# Recognition of ARPC5B by a helical minibinder

A tyrosine stands out among the leucines and isoleucine of a helical patch on the target, *Arabidopsis thaliana* actin-related protein 2/3 complex subunit 5B (ARPC5B). A minibinder of 71 residues meets this patch with its first and third helices. Every structure and binding outcome here comes from computation, and none has been measured.

Target sequence: MAGAAAFVEADNAEEIMARIETKSQKIESLLKHYKHVEALKTALDGSPPKTLDERCKSANWIVVHRAIMAIKDIEGMLNSLTAEYYDILMKYLYRGLSTGDEPTCEQCLMIHEKLTERAGLGCILRCLSDTTNTV

Starting binder: LSREHIKTFAYLPAAVEDAVEKKKQGSPGLEDAIENAKEILALVKEIERETGNPEVKELVEQVDKVIREVQ

Predicted complex (target, then binder):
Amino acid sequence: MAGAAAFVEADNAEEIMARIETKSQKIESLLKHYKHVEALKTALDGSPPKTLDERCKSANWIVVHRAIMAIKDIEGMLNSLTAEYYDILMKYLYRGLSTGDEPTCEQCLMIHEKLTERAGLGCILRCLSDTTNTV
Amino acid sequence: LSREHIKTFAYLPAAVEDAVEKKKQGSPGLEDAIENAKEILALVKEIERETGNPEVKELVEQVDKVIREVQ
């Protein structure tokens, strides 16, 4: 039983990374079949990983970013996505805007515009107050 | 609300989160983060004045409260 604590900590990080990899593979399959909204839903499902490990957060961001960049019809995506995803999507948009990568910022600003119009400033207010579900 | 107004709103949450996190962690740079958040808030306050939009007013009030709490 000597390694139980170390085992739990290593397995938690390994489990999070494995789930991210599985999610990534599903998203690539969905995008290959032109299922862009389902790819984004898959990326957003399950809340952000509950971890302070920056490697896990960066890996999760890469998966979400891939799905965000695939969206062409923003209004159609928001119609299909449903309101339960709006707050978590907005959080990832703010992460994208913080990267300074011009193509990423442009896509995130376009989505932010339409999402704000649809969900109202209340979505922004909820993102500001939620210190628990960090991305 | 114009596209330029919405673009200004896009950067406010990141600035506020930066200040809150620095306060929470006791990190260096808190004063700079607060000043950055105040600068963006000033732009949003101008949008409130220009538009009279009650949702923008609520955004200003919430952010102003958060900034006071981290000072």

The tyrosine is target Y94. The nonpolar surface continues over target L121, I124, L125 and L128, with H112, E113 and T116 forming a more polar flank. Each mutant is made from the running best, initially the starting binder, and compared with it.

## The tyrosine patch and its borders

R3D/P13L/V16S alters binder helix 1, where R3 forms a salt bridge with target E113, P13 rests against target Y94 and L128, and V16 also meets L128. Bearing these substitutions, the binder is predicted to bind with about unchanged strength, so the running best stays. L13 reaches further, to target M90 and I124, but D3 faces the like charges of target E113 and E117, and S16 only grazes target L128. Gains and losses may cancel.

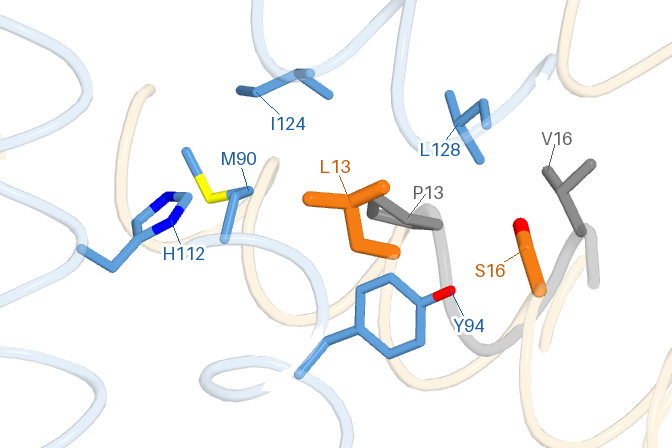
P13L and V16S near target M90, Y94, I124 and L128, with old side chains gray, new ones orange and target residues blue. Each close-up shows one of several predicted models, with close polar atoms joined by dashes; the discussion ignores those that don't recur across predictions.

A10L/Q62V replaces an alanine lying against target H112 and a glutamine hydrogen-bonded to the backbone of target L125. Relative to the running best, the pair makes the modelled interaction weaker. No reliable pose emerges, so crowding at position 10 and the loss of the glutamine's contacts are only possible causes.

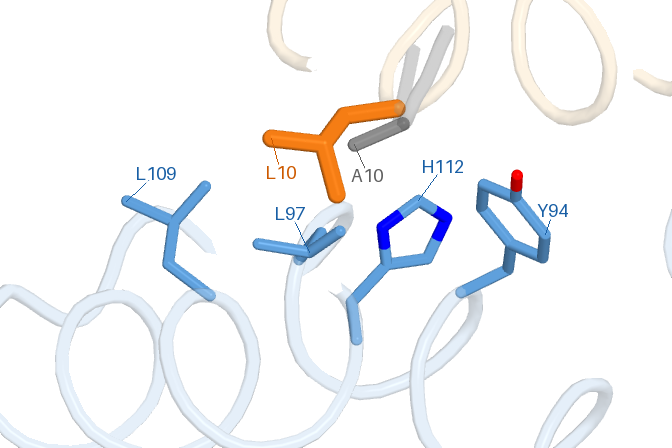
A10L among target Y94, L97, L109 and H112.

In Y11V/E55W/V56M, the original Y11 brushes target L109, while E55 and V56 both lean on target L121. There is reason to expect that these mutations make binding much weaker. The binder cannot be placed with confidence; larger side chains may fit poorly around target L121.

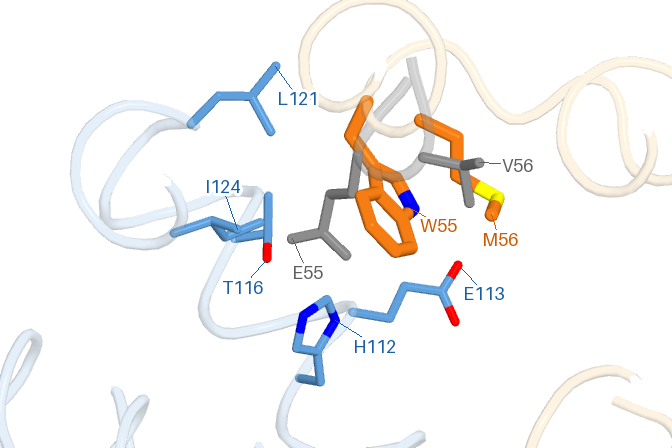
E55W and V56M, with the old binder overlaid on the new pose, near target H112, T116, L121 and I124.

G29L/E31D/Q62R changes two residues without lasting target contacts, along with the glutamine on target L125. The combination sharply weakens predicted affinity and leaves the pose uncertain. Arginine may suit the leucine surface poorly, but replacing the loop glycine could equally strain the binder's own fold.

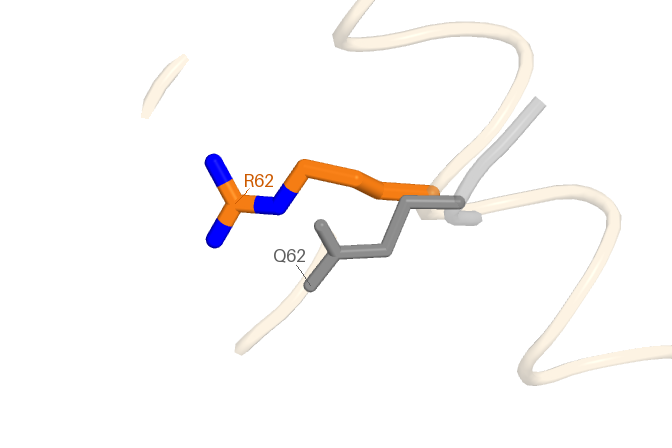
Q62R, with the old binder overlaid on the new pose and no target residue near enough to draw.

## Along the face of helix 1

Y11F/P13Y removes the hydroxyl from the tyrosine near target L109 and replaces the proline on target Y94 and L128. With these substitutions, the binder is expected to hold the target about as strongly as before, and neither is kept. Y13 adds contact with target C127, and the pose shifts so that binder R3 pairs with target E106. Binder F9 and A10, however, leave target L121 and H112, which may offset the gains.

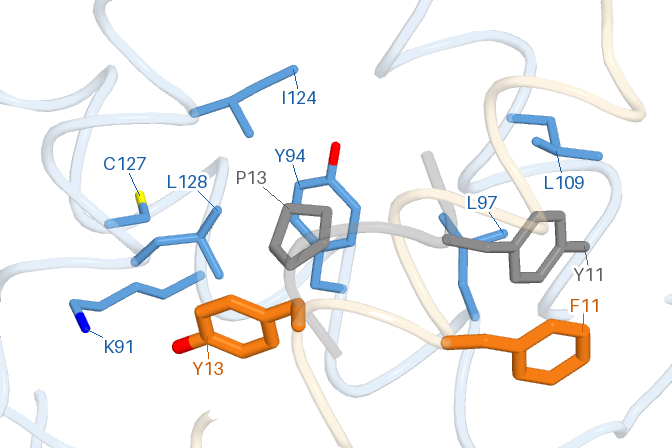
P13Y and Y11F with target Y94, L97, L109, C127 and L128.

F9Y/A10Y/E55T alters two residues touching target L121 and the alanine facing target H112. Compared with the running best, the computed interaction is far weaker. There is no dependable pose to inspect, although a ring at position 10 plausibly needs more room than the site offers.

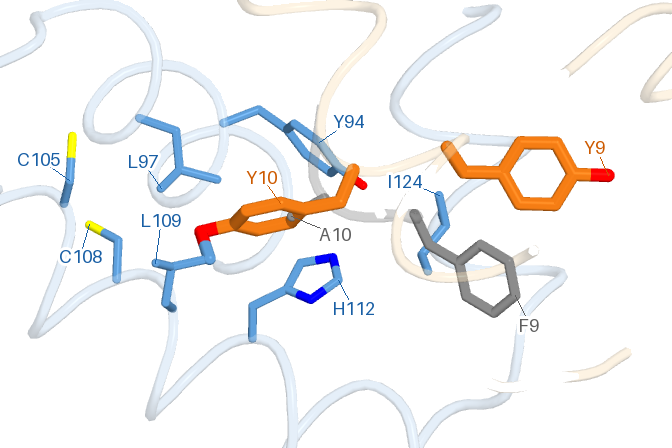
A10Y and F9Y with target Y94, L97, L109, H112 and I124.

R3H/A10F/V16W replaces the binder's partners for target E113, H112 and L128, respectively. These mutations can be expected to make binding much weaker. The pose is again unresolved. Bulk at position 10 is a recurring suspect, though the tryptophan and the loss of arginine may contribute.

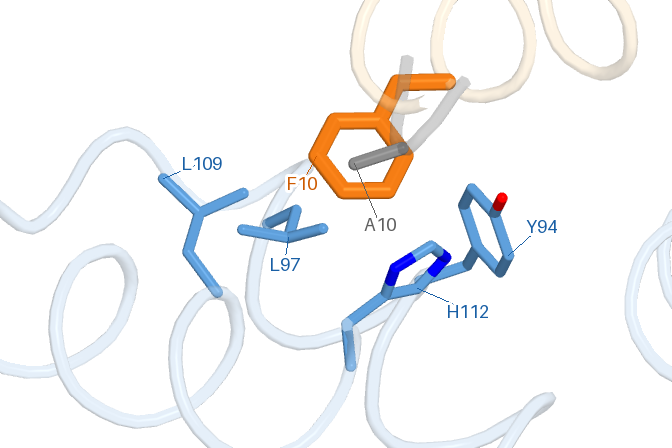
A10F among target Y94, L97, L109 and H112.

R3Y/P13F puts aromatic rings in place of the arginine paired with target E113 and the proline on target Y94 and L128. This leaves predicted affinity about as it is, and the starting binder remains the running best. Y3 touches target E113 without a salt bridge, F13 extends to target M90 and C127, and binder Q62 parts from target L125. Broader contact at position 13 again brings no net gain, perhaps because contacts elsewhere are given up.

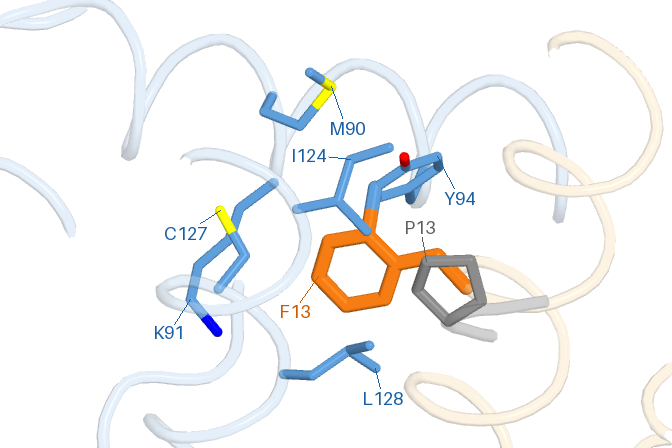
P13F with target M90, Y94, C127 and L128.

## The ridge of target L121, I124 and L125

F9K/E55M changes two side chains that sit against target L121. Carrying both substitutions, the binder is predicted to bind far less strongly. No trustworthy pose results, but a lysine charge beside a leucine surface would probably be costly to bury.

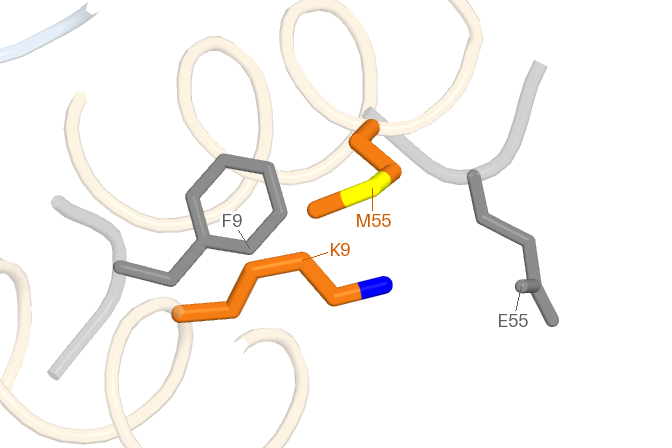
F9K and E55M, with the old binder overlaid on the new pose and no target residue within drawing range.

In K7L/E55M/L59M, the original K7 has no regular partner, while E55 and L59 meet target L121 and L125. Against the running best, the modelled interaction is much weaker, and its geometry is uncertain. Replacement of E55 is common to several poor mutants. Glutamate may suit an edge position, where its methylenes touch leucine and its charge stays in water, though no mutant tests this alone.

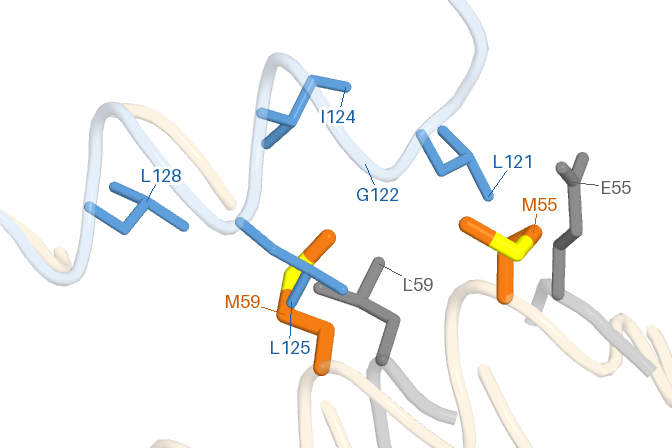
L59M and E55M beside target L121, I124, L125 and L128.

I6H/P13I/L59W spans both contact helices: I6 lies on target E113 and T116, P13 on target Y94 and L128, and L59 on target L125. There is reason to expect much stronger binding, and this mutant becomes the running best.

The pose shifts, with W59 covering target L121 and I124 and I13 meeting target Y94, I124 and L128. Binder Y11 gains target L97, and binder A14 touches target Y94 while its backbone hydrogen-bonds to target S98. H6 makes no lasting contact. Better coverage of the nonpolar patch is a likely explanation, but the credit belongs to the three mutations jointly.

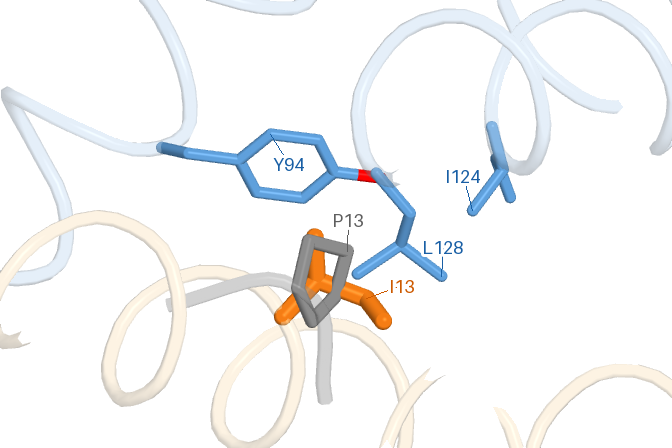
P13I with target Y94, I124 and L128.

## The target's tail and the neighbouring helices

K7R/K24R/E58A acts on this new background. K7 touches target L109, K24 hydrogen-bonds to target T134 and the backbone of T131 and T132, and E58 skims target L125. The mutations leave computed affinity essentially unchanged and are not carried forward. R7 adds a salt bridge to target E106, whereas R24 keeps only the bond to target T131, suggesting an even trade.

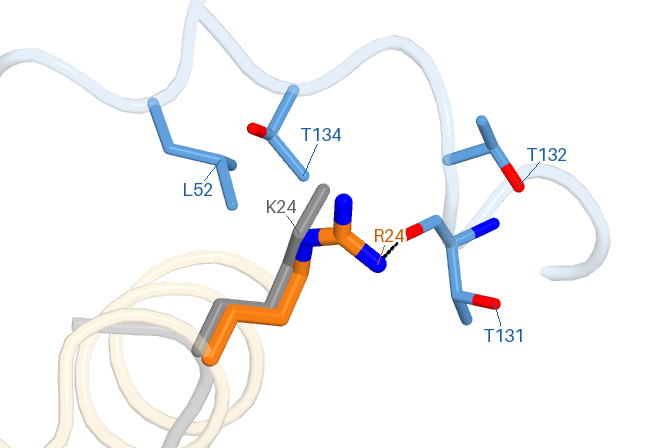
K24R near target L52, T131, T132 and T134.

F9L/E17H/W59I replaces a phenylalanine now lacking a steady partner, a glutamate that pairs with target K91 and touches Y94, and the tryptophan on target L121 and I124. Bearing these substitutions, the binder is predicted to bind more strongly, and it takes over as the running best.

I59 spans target L121, I124 and L125, so the ridge apparently needs no large ring. H17 lies against target R95 and V135 and hydrogen-bonds to the backbone of V135, while L9 finds no consistent contact. The fit on the ridge and the hold on the tail may both help.

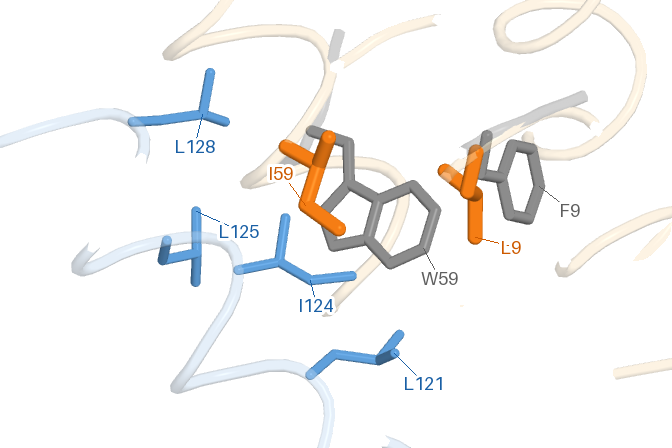
W59I and F9L with target L121, I124, L125 and L128.

K7Y/Q25S/E55M changes the lysine on target L109, a glutamine bonded to the backbone of target L52, and the glutamate on target L121. Relative to the running best, the predicted interaction is weaker. Y7 and M55 retain their predecessors' partners, but S25 loses target L52, and the bond from binder A14 to target S98 disappears. These losses may outweigh new contacts elsewhere; the contacts reveal no fault in M55 itself.

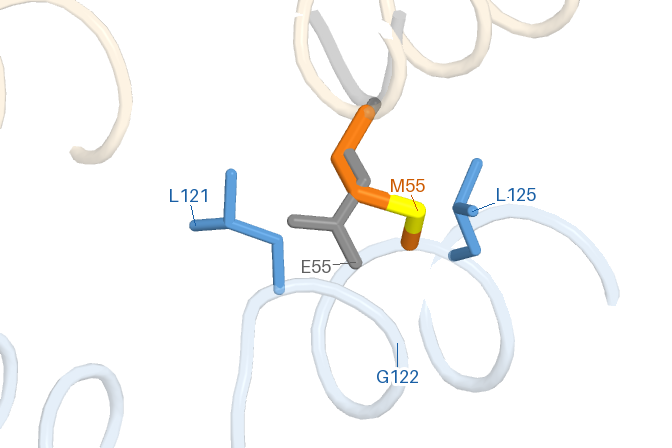
E55M beside target L121, G122 and L125.

## Between target H112 and Y94

R3S/A10L/I13L alters the salt bridge to target E113, the alanine on target H112, and the isoleucine against target Y94, I124 and L128. The expectation is that these mutations make binding weaker. S3 hydrogen-bonds to target E113, L10 adds target L93, Y94, L97 and L109, and L13 adds target M90. Yet binder Y11 leaves target L109, and binder A14 loses its bond to target S98. The leucine at position 10 may wedge the helix away from its preferred seat, so that more contacts do not mean a better fit.

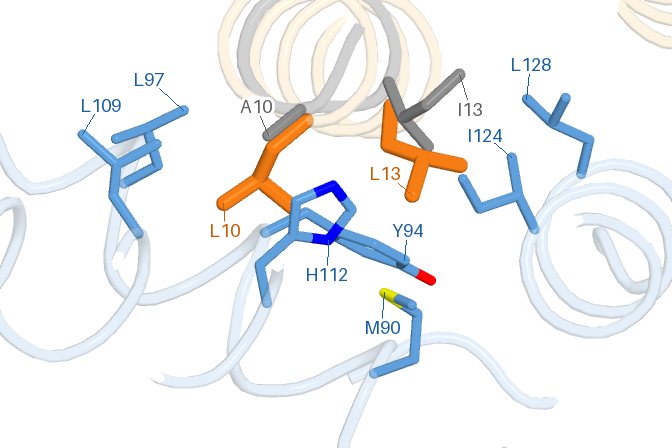
A10L and I13L with target M90, Y94, L97, L109, H112 and L128.

H6L/I13G replaces a histidine that now hydrogen-bonds to target T116 and removes the side chain resting on target Y94, I124 and L128. The pair improves predicted affinity and is carried forward. L6 lies against target E113 and T116, while G13 scarcely reaches target Y94 and L128. Binder L1 and L9 gain target L121 and I124, and binder A14 exchanges its hydrogen bond to target S98 for simple contact, so that bond seems dispensable. Leucine may suit the nonpolar portions of the flank, and glycine may let the helix settle differently, but their effects cannot be separated.

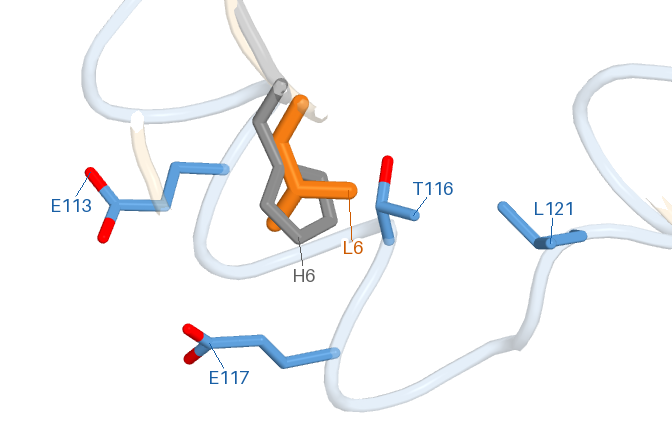
H6L with target E113, T116, E117 and L121.

## What the site asks of a binder

The best design overall differs from the start by I6L/F9L/P13G/E17H/L59I and is predicted to bind far more strongly.

Final binder: LSREHLKTLAYLGAAVHDAVEKKKQGSPGLEDAIENAKEILALVKEIERETGNPEVKEIVEQVDKVIREVQ

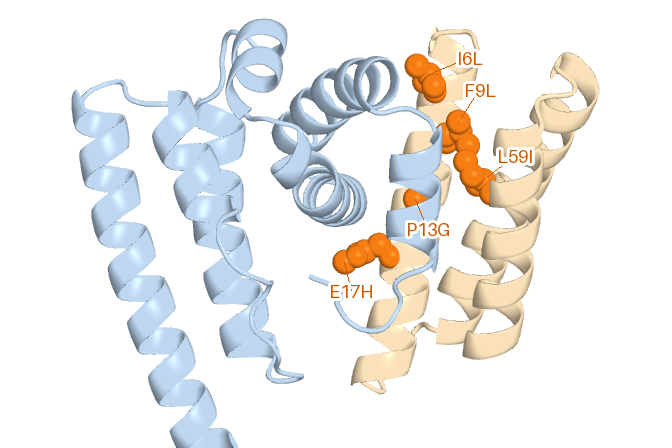
The whole final complex, with the target pale blue, the binder pale orange and side chains that differ from the start as orange spheres.

Because every mutant combines mutations, preferences at single positions remain inferences. The predictions favor aliphatic side chains on and beside the nonpolar ridge: binder I59 against target I124 and L125, binder L9 against target I124, and binder L6 against target E113 and T116. They also favor a small residue, alanine, at position 10 opposite target H112. Position 13, although it faces the conspicuous target Y94, accepts anything from glycine to an aromatic ring in suitable company.

Around this centre, the predictions favor polar residues long enough to reach the target's loops and tail: binder H17 at target V135, binder K24 at target T131, T132 and T134, and binder Q25 at target L52. The salt bridge from binder R3 to target E113 persists, but appears expendable when other contacts compensate.

The changes to avoid are those seen only in mutants with weaker predicted binding, chiefly bulk at position 10, lysine or tyrosine at position 9, and replacement of binder E55 or Q62 at the edges of the ridge.